# Designing a minibinder against an SH3b domain-containing protein

The target is an SH3b domain-containing protein from Streptomycetaceae.

Target sequence: MLASSTVYYTSSTTVTPVHAGPSTSYTKVGDLPKHSGITIICQTQGQSKSGPYGTSTIWDKIGNGRYVPDSYVYTGSDGYVAPKC

Starting minibinder: MHLSKKEKKKLIKKKLDKLKKTMKKYKKFAKKVKALGGNASDKEKEKLEDFKDFVSIQVNHIDTELALLIMEYPEAEDLQSRINKFWAILNS

A model of the two together, with the target as the first chain:
Amino acid sequence: MLASSTVYYTSSTTVTPVHAGPSTSYTKVGDLPKHSGITIICQTQGQSKSGPYGTSTIWDKIGNGRYVPDSYVYTGSDGYVAPKC
Amino acid sequence: MHLSKKEKKKLIKKKLDKLKKTMKKYKKFAKKVKALGGNASDKEKEKLEDFKDFVSIQVNHIDTELALLIMEYPEAEDLQSRINKFWAILNS
């Protein structure tokens, strides 16, 4: 599944927190730089998190044990843009 | 044209090998700036942050590529430890 993936960009105004699961209660595993290009593997419901693009319960999986709040990612949509996990 | 799962793993391994060289340069530069402490210039601090950002983006792309491959080819899981080591260096 390495071809035809849409690239989305994280906020240009702040770094994006990365957690081991779809909530800030999971270990923080790092940050992504402002305006990082990402591929969303799948999306899942989790903790409500406010960010530069509003408030959302959607979290985006970008790697094994790597989830970002959708509220930090510009997708052009308030809903899912990738398969549910 | 499609690469086999083995070929995809080999390509990711090559990307990790190339990135390891960049990570060594990053680690050396980060160690130098850390050793200077308060004596590090604003320019040196900015260069370090830019270098960290550049490498972080590359590690993130490979990390996602590997996660996608593991879904269809679990034998690629052995490469995950190399990604984890890169993140440990960047987060130190």
């Amino acid at each position: 599944m390495l071809a035809s993936s849409t690239v989305y960009y994280t906020s240009s105004t702040t770094v994006t927190p990365v957690h081991a699961g779809p909530s800030t209660s999971y270990t923080k595993v790092g940050d992504l730089p402002k305006h990082s290009g990402i591929t969303i593997i799948c999306q899942t419901q989790g903790q409500s998190k406010s960010g530069p693009y509003g408030t959302s319960t959607i979290w985006d999986k970008i790697g094994n044990g790597r989830y970002v709040p959708d509220s930090y990612v510009y997708t052009g949509s308030d809903g899912y843009v990738a398969p549910k996990c | 044209m499609h690469l086999s799962k083995k070929e995809k793993k080999k390509l990711i391994k090559k990307k990790l090998d190339k990135l390891k060289k960049t990570m060594k340069k990053y680690k050396k530069f980060a160690k130098k700036v850390k050793a200077l402490g308060g004596n590090a210039s604003d320019k040196e601090k900015e260069k370090l942050e830019d270098f960290k950002d550049f490498v972080s983006i590359q590690v993130n792309h490979i990390d996602t590529e590997l996660a996608l491959l593991i879904m269809e080819y679990p034998e690629a899981e052995d490469l995950q430890s190399r990604i984890n080591k890169f993140w440990a260096i960047l987060n130190s």

All structures and binding effects here are a computer model's best guesses, and none has been measured.

## The target-facing side of helix 2

What does swapping the binder's alanine 67 to glutamate do to predicted affinity?

Result: Nothing meaningful. Ala67, in helix 2, rests against the target's Gly63. Glutamate keeps that contact, reaches the target's Ile41 and Asn64, and forms a salt bridge with its Lys61. The cost of restraining a flexible, charged side chain may offset these gains. The starting design remains the current lead.

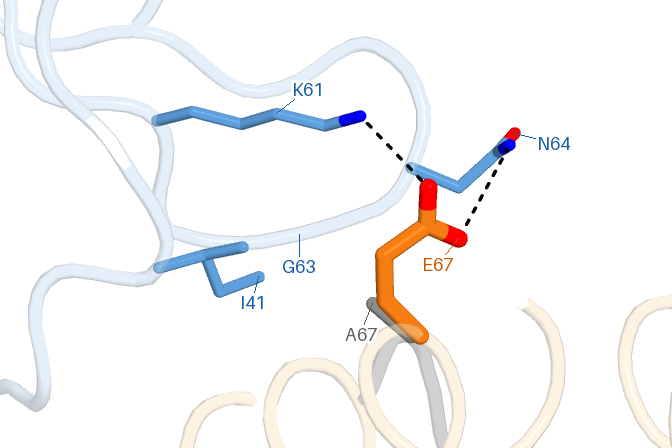
Alanine 67 to glutamate near target Ile41, Lys61, Gly63 and Asn64, with the old side chain gray, the new one orange and target residues blue. These views use one predicted model apiece and draw its polar contacts as dashes; the text counts only contacts that most of the models share.

Relative to the current lead, would swapping the binder's serine 56 to threonine be expected to raise or lower binding?

Result: Raise it, most likely. Both side chains lie against the target's Pro33. Threonine keeps the hydroxyl and adds a methyl group, which plausibly fits more snugly against the nonpolar proline ring. This design becomes the current lead.

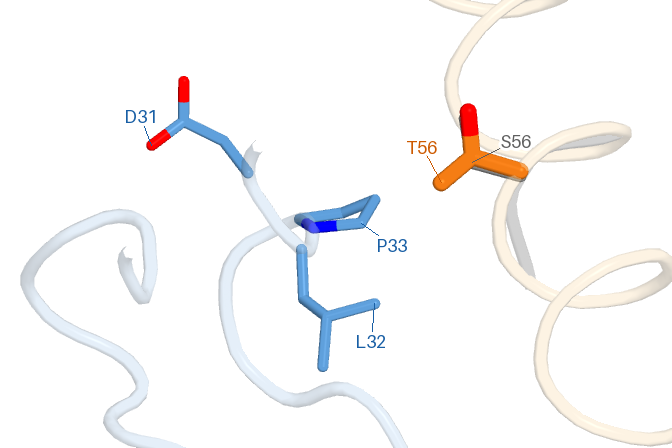
Serine 56 to threonine beside target Asp31, Leu32 and Pro33.

Can a design with the binder's threonine 64 swapped to tryptophan out-bind the current lead in the model?

Result: No, it falls far short. Thr64 nestles among the target's Thr39, Ile41 and Ile62, and hydrogen-bonds to the backbone of that Ile62. With tryptophan, the model finds no convincing placement for the binder. The large ring probably cannot fit or reproduce that bond.

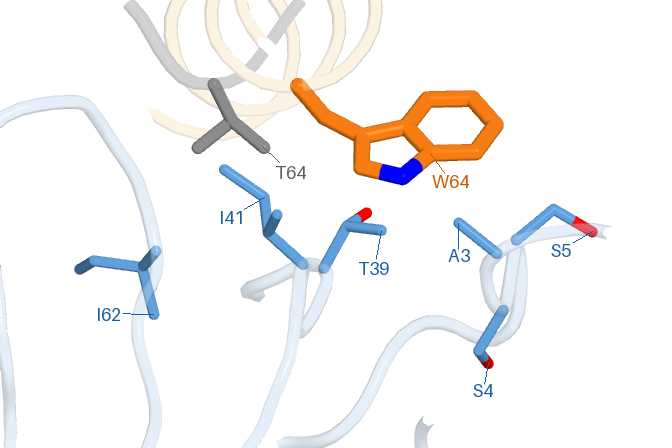
Threonine 64 to tryptophan near target Thr39, Ile41 and Ile62.

Up, down or flat: where does predicted binding go when the binder's alanine 67 is swapped to serine?

Result: Flat. Serine stays against the target's Gly63 and adds a hydrogen bond to the backbone of its Asn64. Such a bond often just replaces one to water, which may explain the tie. The current lead keeps alanine.

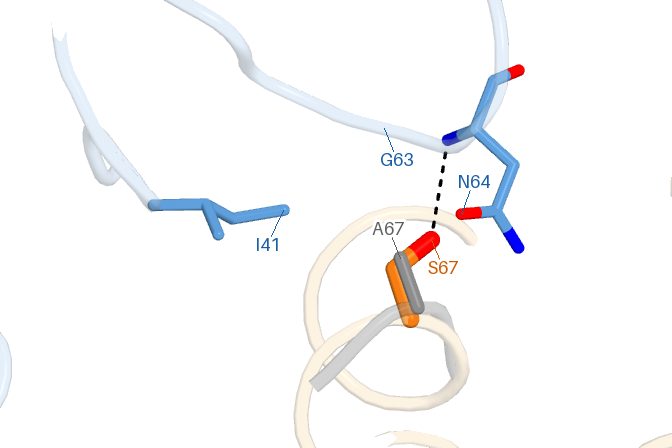
Alanine 67 to serine beside target Gly63 and Asn64.

Would swapping the binder's aspartate 63 to tryptophan give us a better predicted binder?

Result: No, a far worse one. Asp63 forms a salt bridge with the target's Arg66. Tryptophan removes the negative charge and adds considerable bulk, either of which could explain why the binder no longer docks reliably.

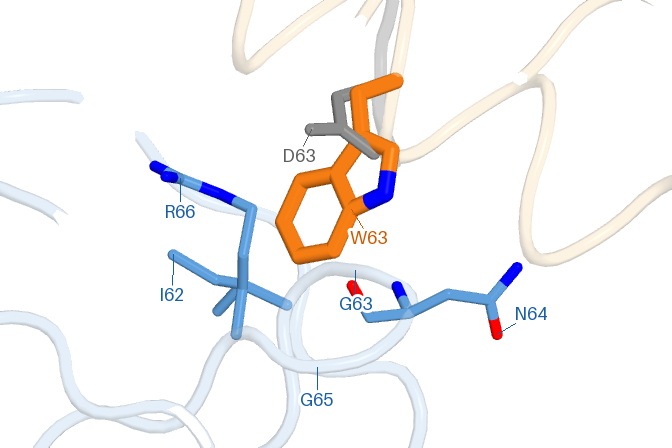
Aspartate 63 to tryptophan, laid onto the earlier design's pose, near target Gly63, Asn64 and Arg66.

What happens to modelled affinity when the binder's alanine 67 is swapped to proline?

Result: It drops sharply, and the arrangement of the complex becomes uncertain. Proline lacks the backbone amide hydrogen that a helix needs, so it probably distorts helix 2 just where alanine meets the target's Gly63.

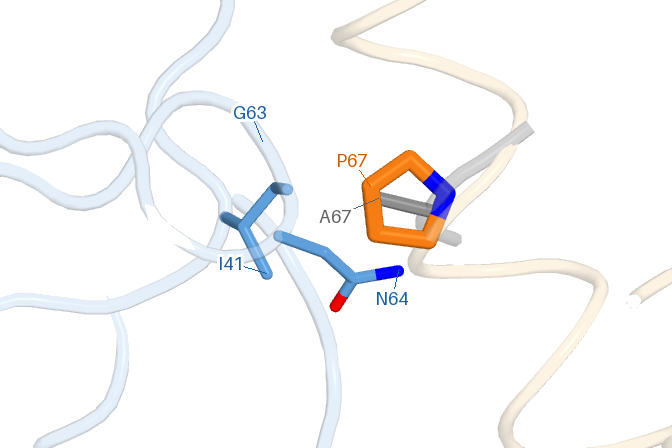
Alanine 67 to proline, laid onto the earlier design's pose, near target Ile41, Gly63 and Asn64.

Should we expect swapping the binder's alanine 67 to valine to raise or lower binding?

Result: Lower it, and by a lot. Valine touches the target's Ile41 and Asn64 as well as Gly63. However, the binder's Asp63 loses its salt bridge to the target's Arg66 and engages the target's Gly63 and Asn64. Since the longer glutamate is tolerated at position 67, the likely problem is valine's branching right next to the backbone.

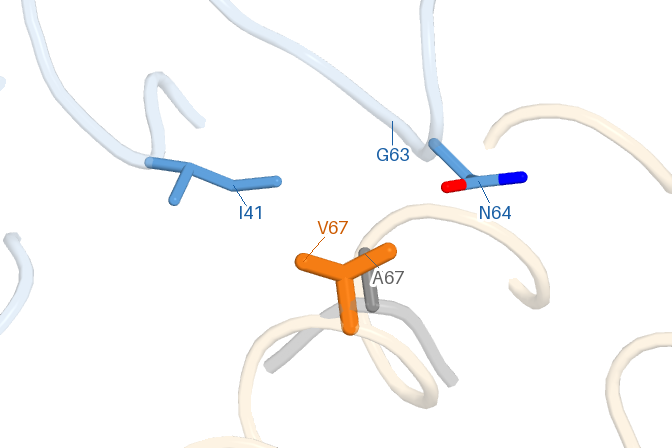
Alanine 67 to valine near target Ile41, Gly63 and Asn64.

## Helix 2 and the edges of the interface

Can swapping the binder's aspartate 50 to asparagine beat the current lead on predicted binding?

Result: No, it ties. Neither side chain makes a lasting contact with the target, so the charge here seems unimportant. The binder's His61 stops resting on the target's Gly37, at no evident cost. Asp50 stays.

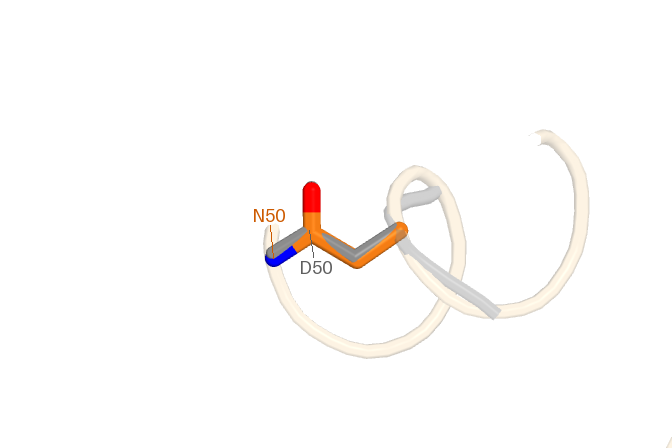
Aspartate 50 to asparagine, with no target residue close enough to draw.

Does swapping the binder's aspartate 63 to glutamate send predicted binding up, send it down or leave it flat?

Result: Far down, with no dependable binding geometry. Glutamate keeps the charge that pairs with the target's Arg66 but is one methylene longer. Charge alone therefore seems insufficient, and the carboxylate probably has to sit at the right distance from the helix.

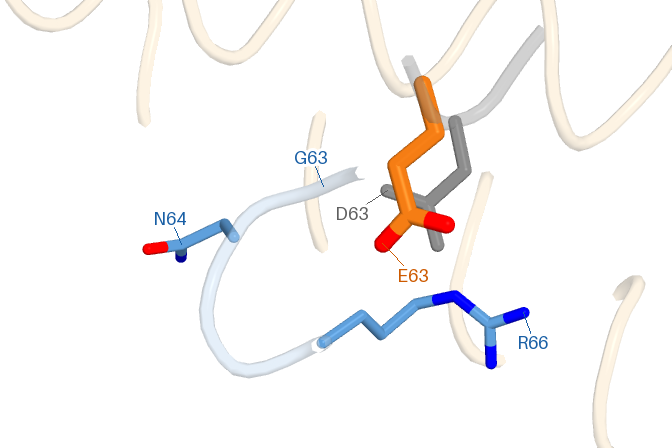
Aspartate 63 to glutamate near target Gly63, Asn64 and Arg66.

Going by the model, would ordering a design with the binder's leucine 68 swapped to valine get us a better binder?

Result: No, an equivalent one. Leucine lies against the target's Ala3 and Ile41, while the shorter valine keeps only Ile41. The touch between binder His61 and target Gly37 also disappears. A smaller nonpolar group apparently suffices, though the current lead keeps leucine.

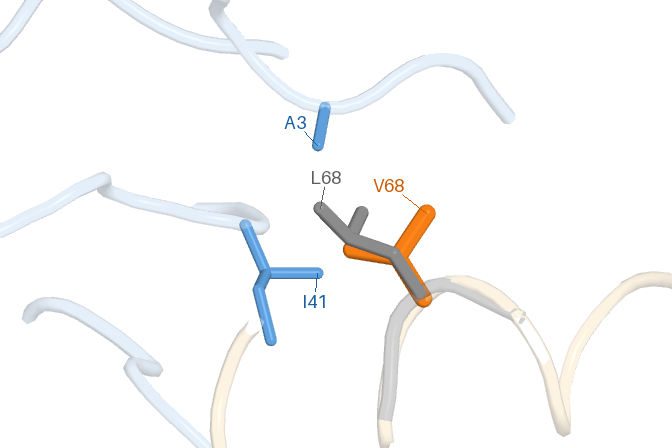
Leucine 68 to valine beside target Ala3 and Ile41.

What does swapping the binder's isoleucine 70 to lysine do to computed affinity?

Result: It lowers it greatly. Both residues only graze the target's Asn64, and the binder's His61 merely trades packing on the target's Gly37 for a hydrogen bond to its backbone. These contacts do not explain the loss.

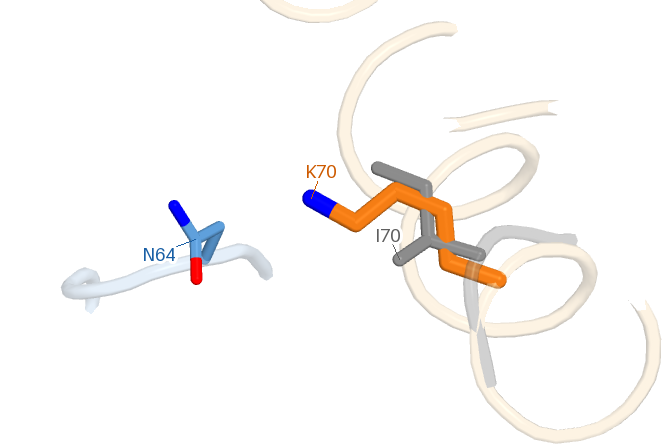
Isoleucine 70 to lysine near target Asn64.

Relative to the current lead, is swapping the binder's methionine 71 to glutamate likely to raise or lower binding?

Result: Neither; predicted binding is about unchanged. Each side chain just brushes the target's Ile41, and binder His61 again lets go of target Gly37. Position 71 is probably exposed enough for a charge to remain in water. Methionine is retained.

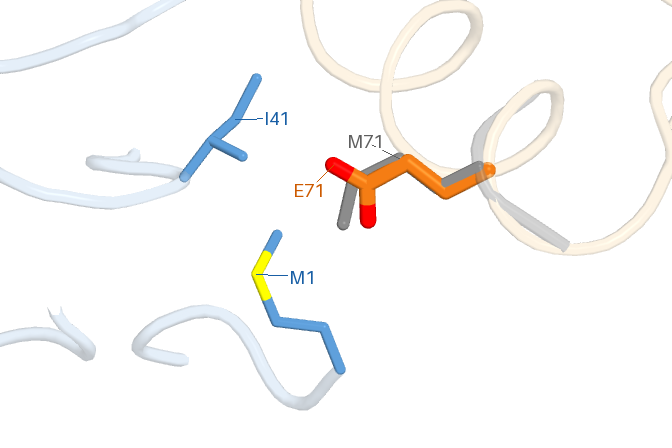
Methionine 71 to glutamate near target Met1 and Ile41.

Can a design with the binder's aspartate 63 swapped to asparagine out-bind the current lead in the prediction?

Result: No, it falls far behind, and the model cannot settle on a complex. Asparagine has nearly aspartate's shape but no charge for a salt bridge to the target's Arg66. Taken with glutamate, this suggests that both charge and length matter.

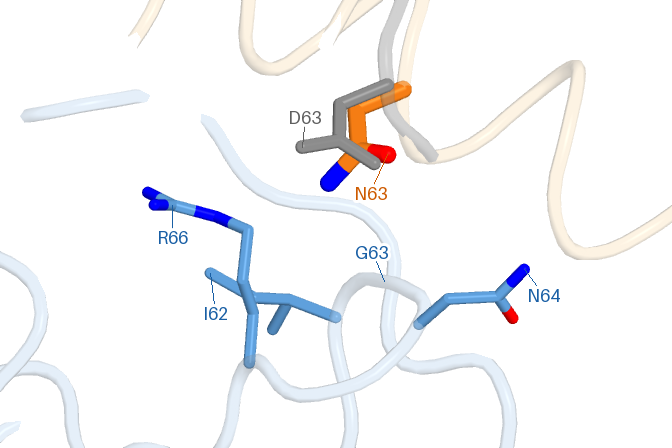
Aspartate 63 to asparagine near target Gly63, Asn64 and Arg66.

## Helix 3 and the middle of helix 2

Up, down or flat: how does swapping the binder's asparagine 91 to threonine affect predicted binding?

Result: Flat. Asn91, at the end of helix 3, hydrogen-bonds to the backbone of the target's Val29, which threonine hardly reaches. The contact of binder His61 with target Gly37 lapses too. A bond so near the chain's end may be worth little. Asn91 stays.

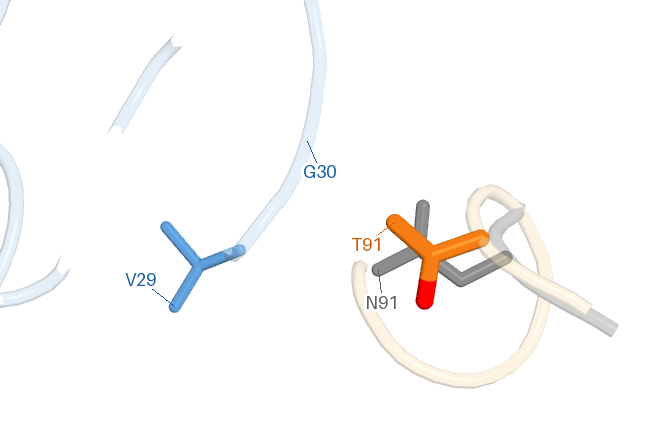
Asparagine 91 to threonine near target Val29 and Gly30.

Would swapping the binder's threonine 64 to isoleucine give us a better predicted binder?

Result: No, a much worse one. Isoleucine has no hydroxyl to bond to the backbone of the target's Ile62, and it leaves threonine's pocket for the target's Ile38. The binder's Leu68 also loses the target's Ile41, and new hydrogen bonds from binder Asn60 and Gln80 do not compensate. As with tryptophan, the site seems to need something smaller that can make threonine's bond.

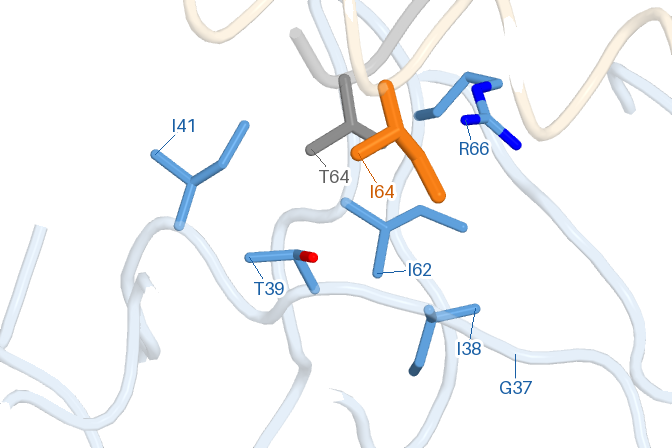
Threonine 64 to isoleucine near target Ile38, Thr39, Ile41 and Ile62.

What does swapping the binder's tryptophan 87 to glutamine do to predicted affinity?

Result: It cuts it severely, leaving no trustworthy bound position. Trp87, in helix 3, lies against the target's Arg66. An aromatic ring offers arginine a broad, electron-rich face, which the smaller, polar glutamine presumably cannot replace.

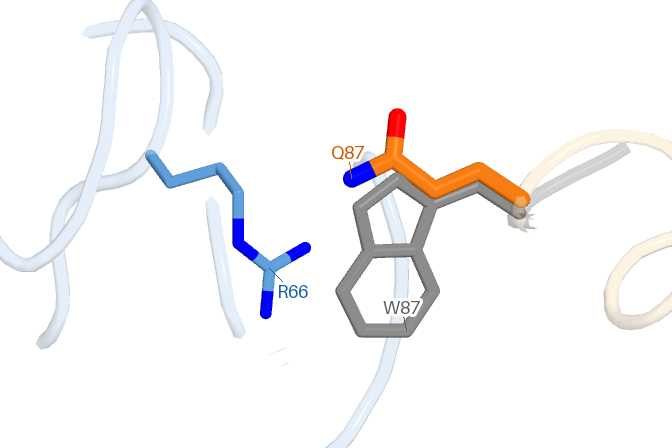
Tryptophan 87 to glutamine, laid onto the earlier design's pose, near target Arg66.

Would swapping the binder's asparagine 60 to leucine be expected to raise or lower binding?

Result: Raise it, most likely. Asn60 touches the target's Leu32 and hydrogen-bonds to its Arg66. Leucine gives up that bond but contacts both Leu32 and Ile62 of the target, a nonpolar patch that probably suits it better.

The target's Arg66 gains a hydrogen bond from binder Asn84 and packing from binder Asp63, while binder His61 switches from resting on target Gly37 to bonding with its backbone. This design, carrying Thr56 and Leu60, becomes the current lead.

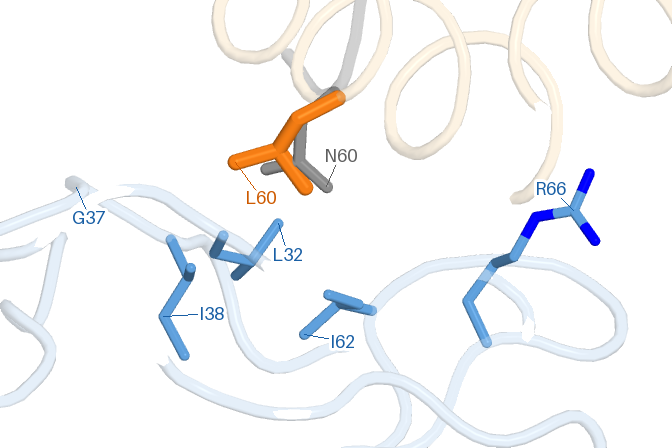
Asparagine 60 to leucine near target Leu32, Ile62 and Arg66.

Can swapping the binder's alanine 67 to isoleucine beat the current lead in the model?

Result: No, predicted binding is far weaker. Like valine, isoleucine adds the target's Ile41 and Asn64 to alanine's Gly63 contact. But packing is lost between binder Thr56 and target Pro33, binder Asp63 and target Arg66, and binder Thr64 and target Ile62. Branching beside the backbone again appears to nudge the helix out of place.

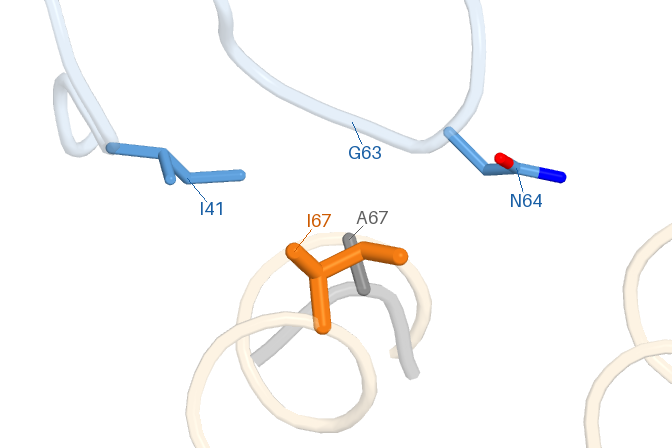
Alanine 67 to isoleucine near target Ile41, Gly63 and Asn64.

Is predicted binding up, down or flat when the binder's aspartate 63 is swapped to glutamine?

Result: Steeply down, with no credible docking. Aspartate both lies against the target's Arg66 and pairs with its charge. Glutamine is longer and neutral, so it presumably combines the drawbacks of glutamate and asparagine.

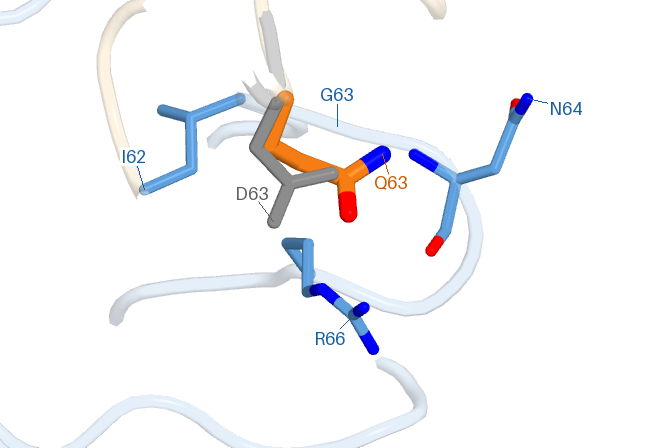
Aspartate 63 to glutamine, laid onto the earlier design's pose, near target Gly63, Asn64 and Arg66.

## The whole interface

The best design overall carries two swaps, serine 56 to threonine and asparagine 60 to leucine. It is predicted to bind far better than the starting design, and its interface is modelled with confidence.

Final sequence: MHLSKKEKKKLIKKKLDKLKKTMKKYKKFAKKVKALGGNASDKEKEKLEDFKDFVTIQVLHIDTELALLIMEYPEAEDLQSRINKFWAILNS

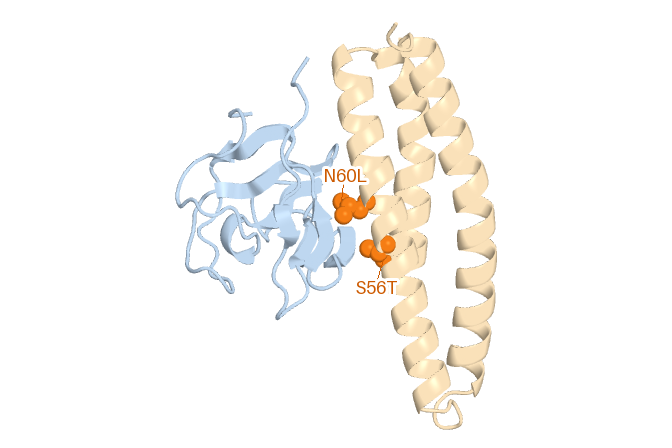
The whole final complex, with the target pale blue, the binder pale orange and the side chains that differ from the start as orange spheres.

So what does this target want? The predictions favor a binder whose helix 2 combines nonpolar packing with precisely placed polar groups. Threonine is preferred to serine at binder position 56, joining Asp53 and Ile57 against the target's Pro33. Leucine is preferred to asparagine at 60, over the target's Leu32 and Ile62.

The binder's Asp63 supplies the short, negative side chain that the target's Arg66 seems to need, and its Thr64 supplies a compact hydrogen-bonding group for the backbone of the target's Ile62. In helix 3, the predictions favor keeping the large aromatic Trp87, which lies on the target's Arg66 earlier and on its Val29 in the final model.

Binder position 67, facing the target's Gly63, accepts alanine, serine or glutamate, while positions 50, 68, 71 and 91 each tolerate the swap tried. The predictions argue against proline, valine or isoleucine at 67, longer or neutral side chains at 63, bulky nonpolar ones at 64, glutamine at 87 and, for reasons the contacts leave open, lysine at 70.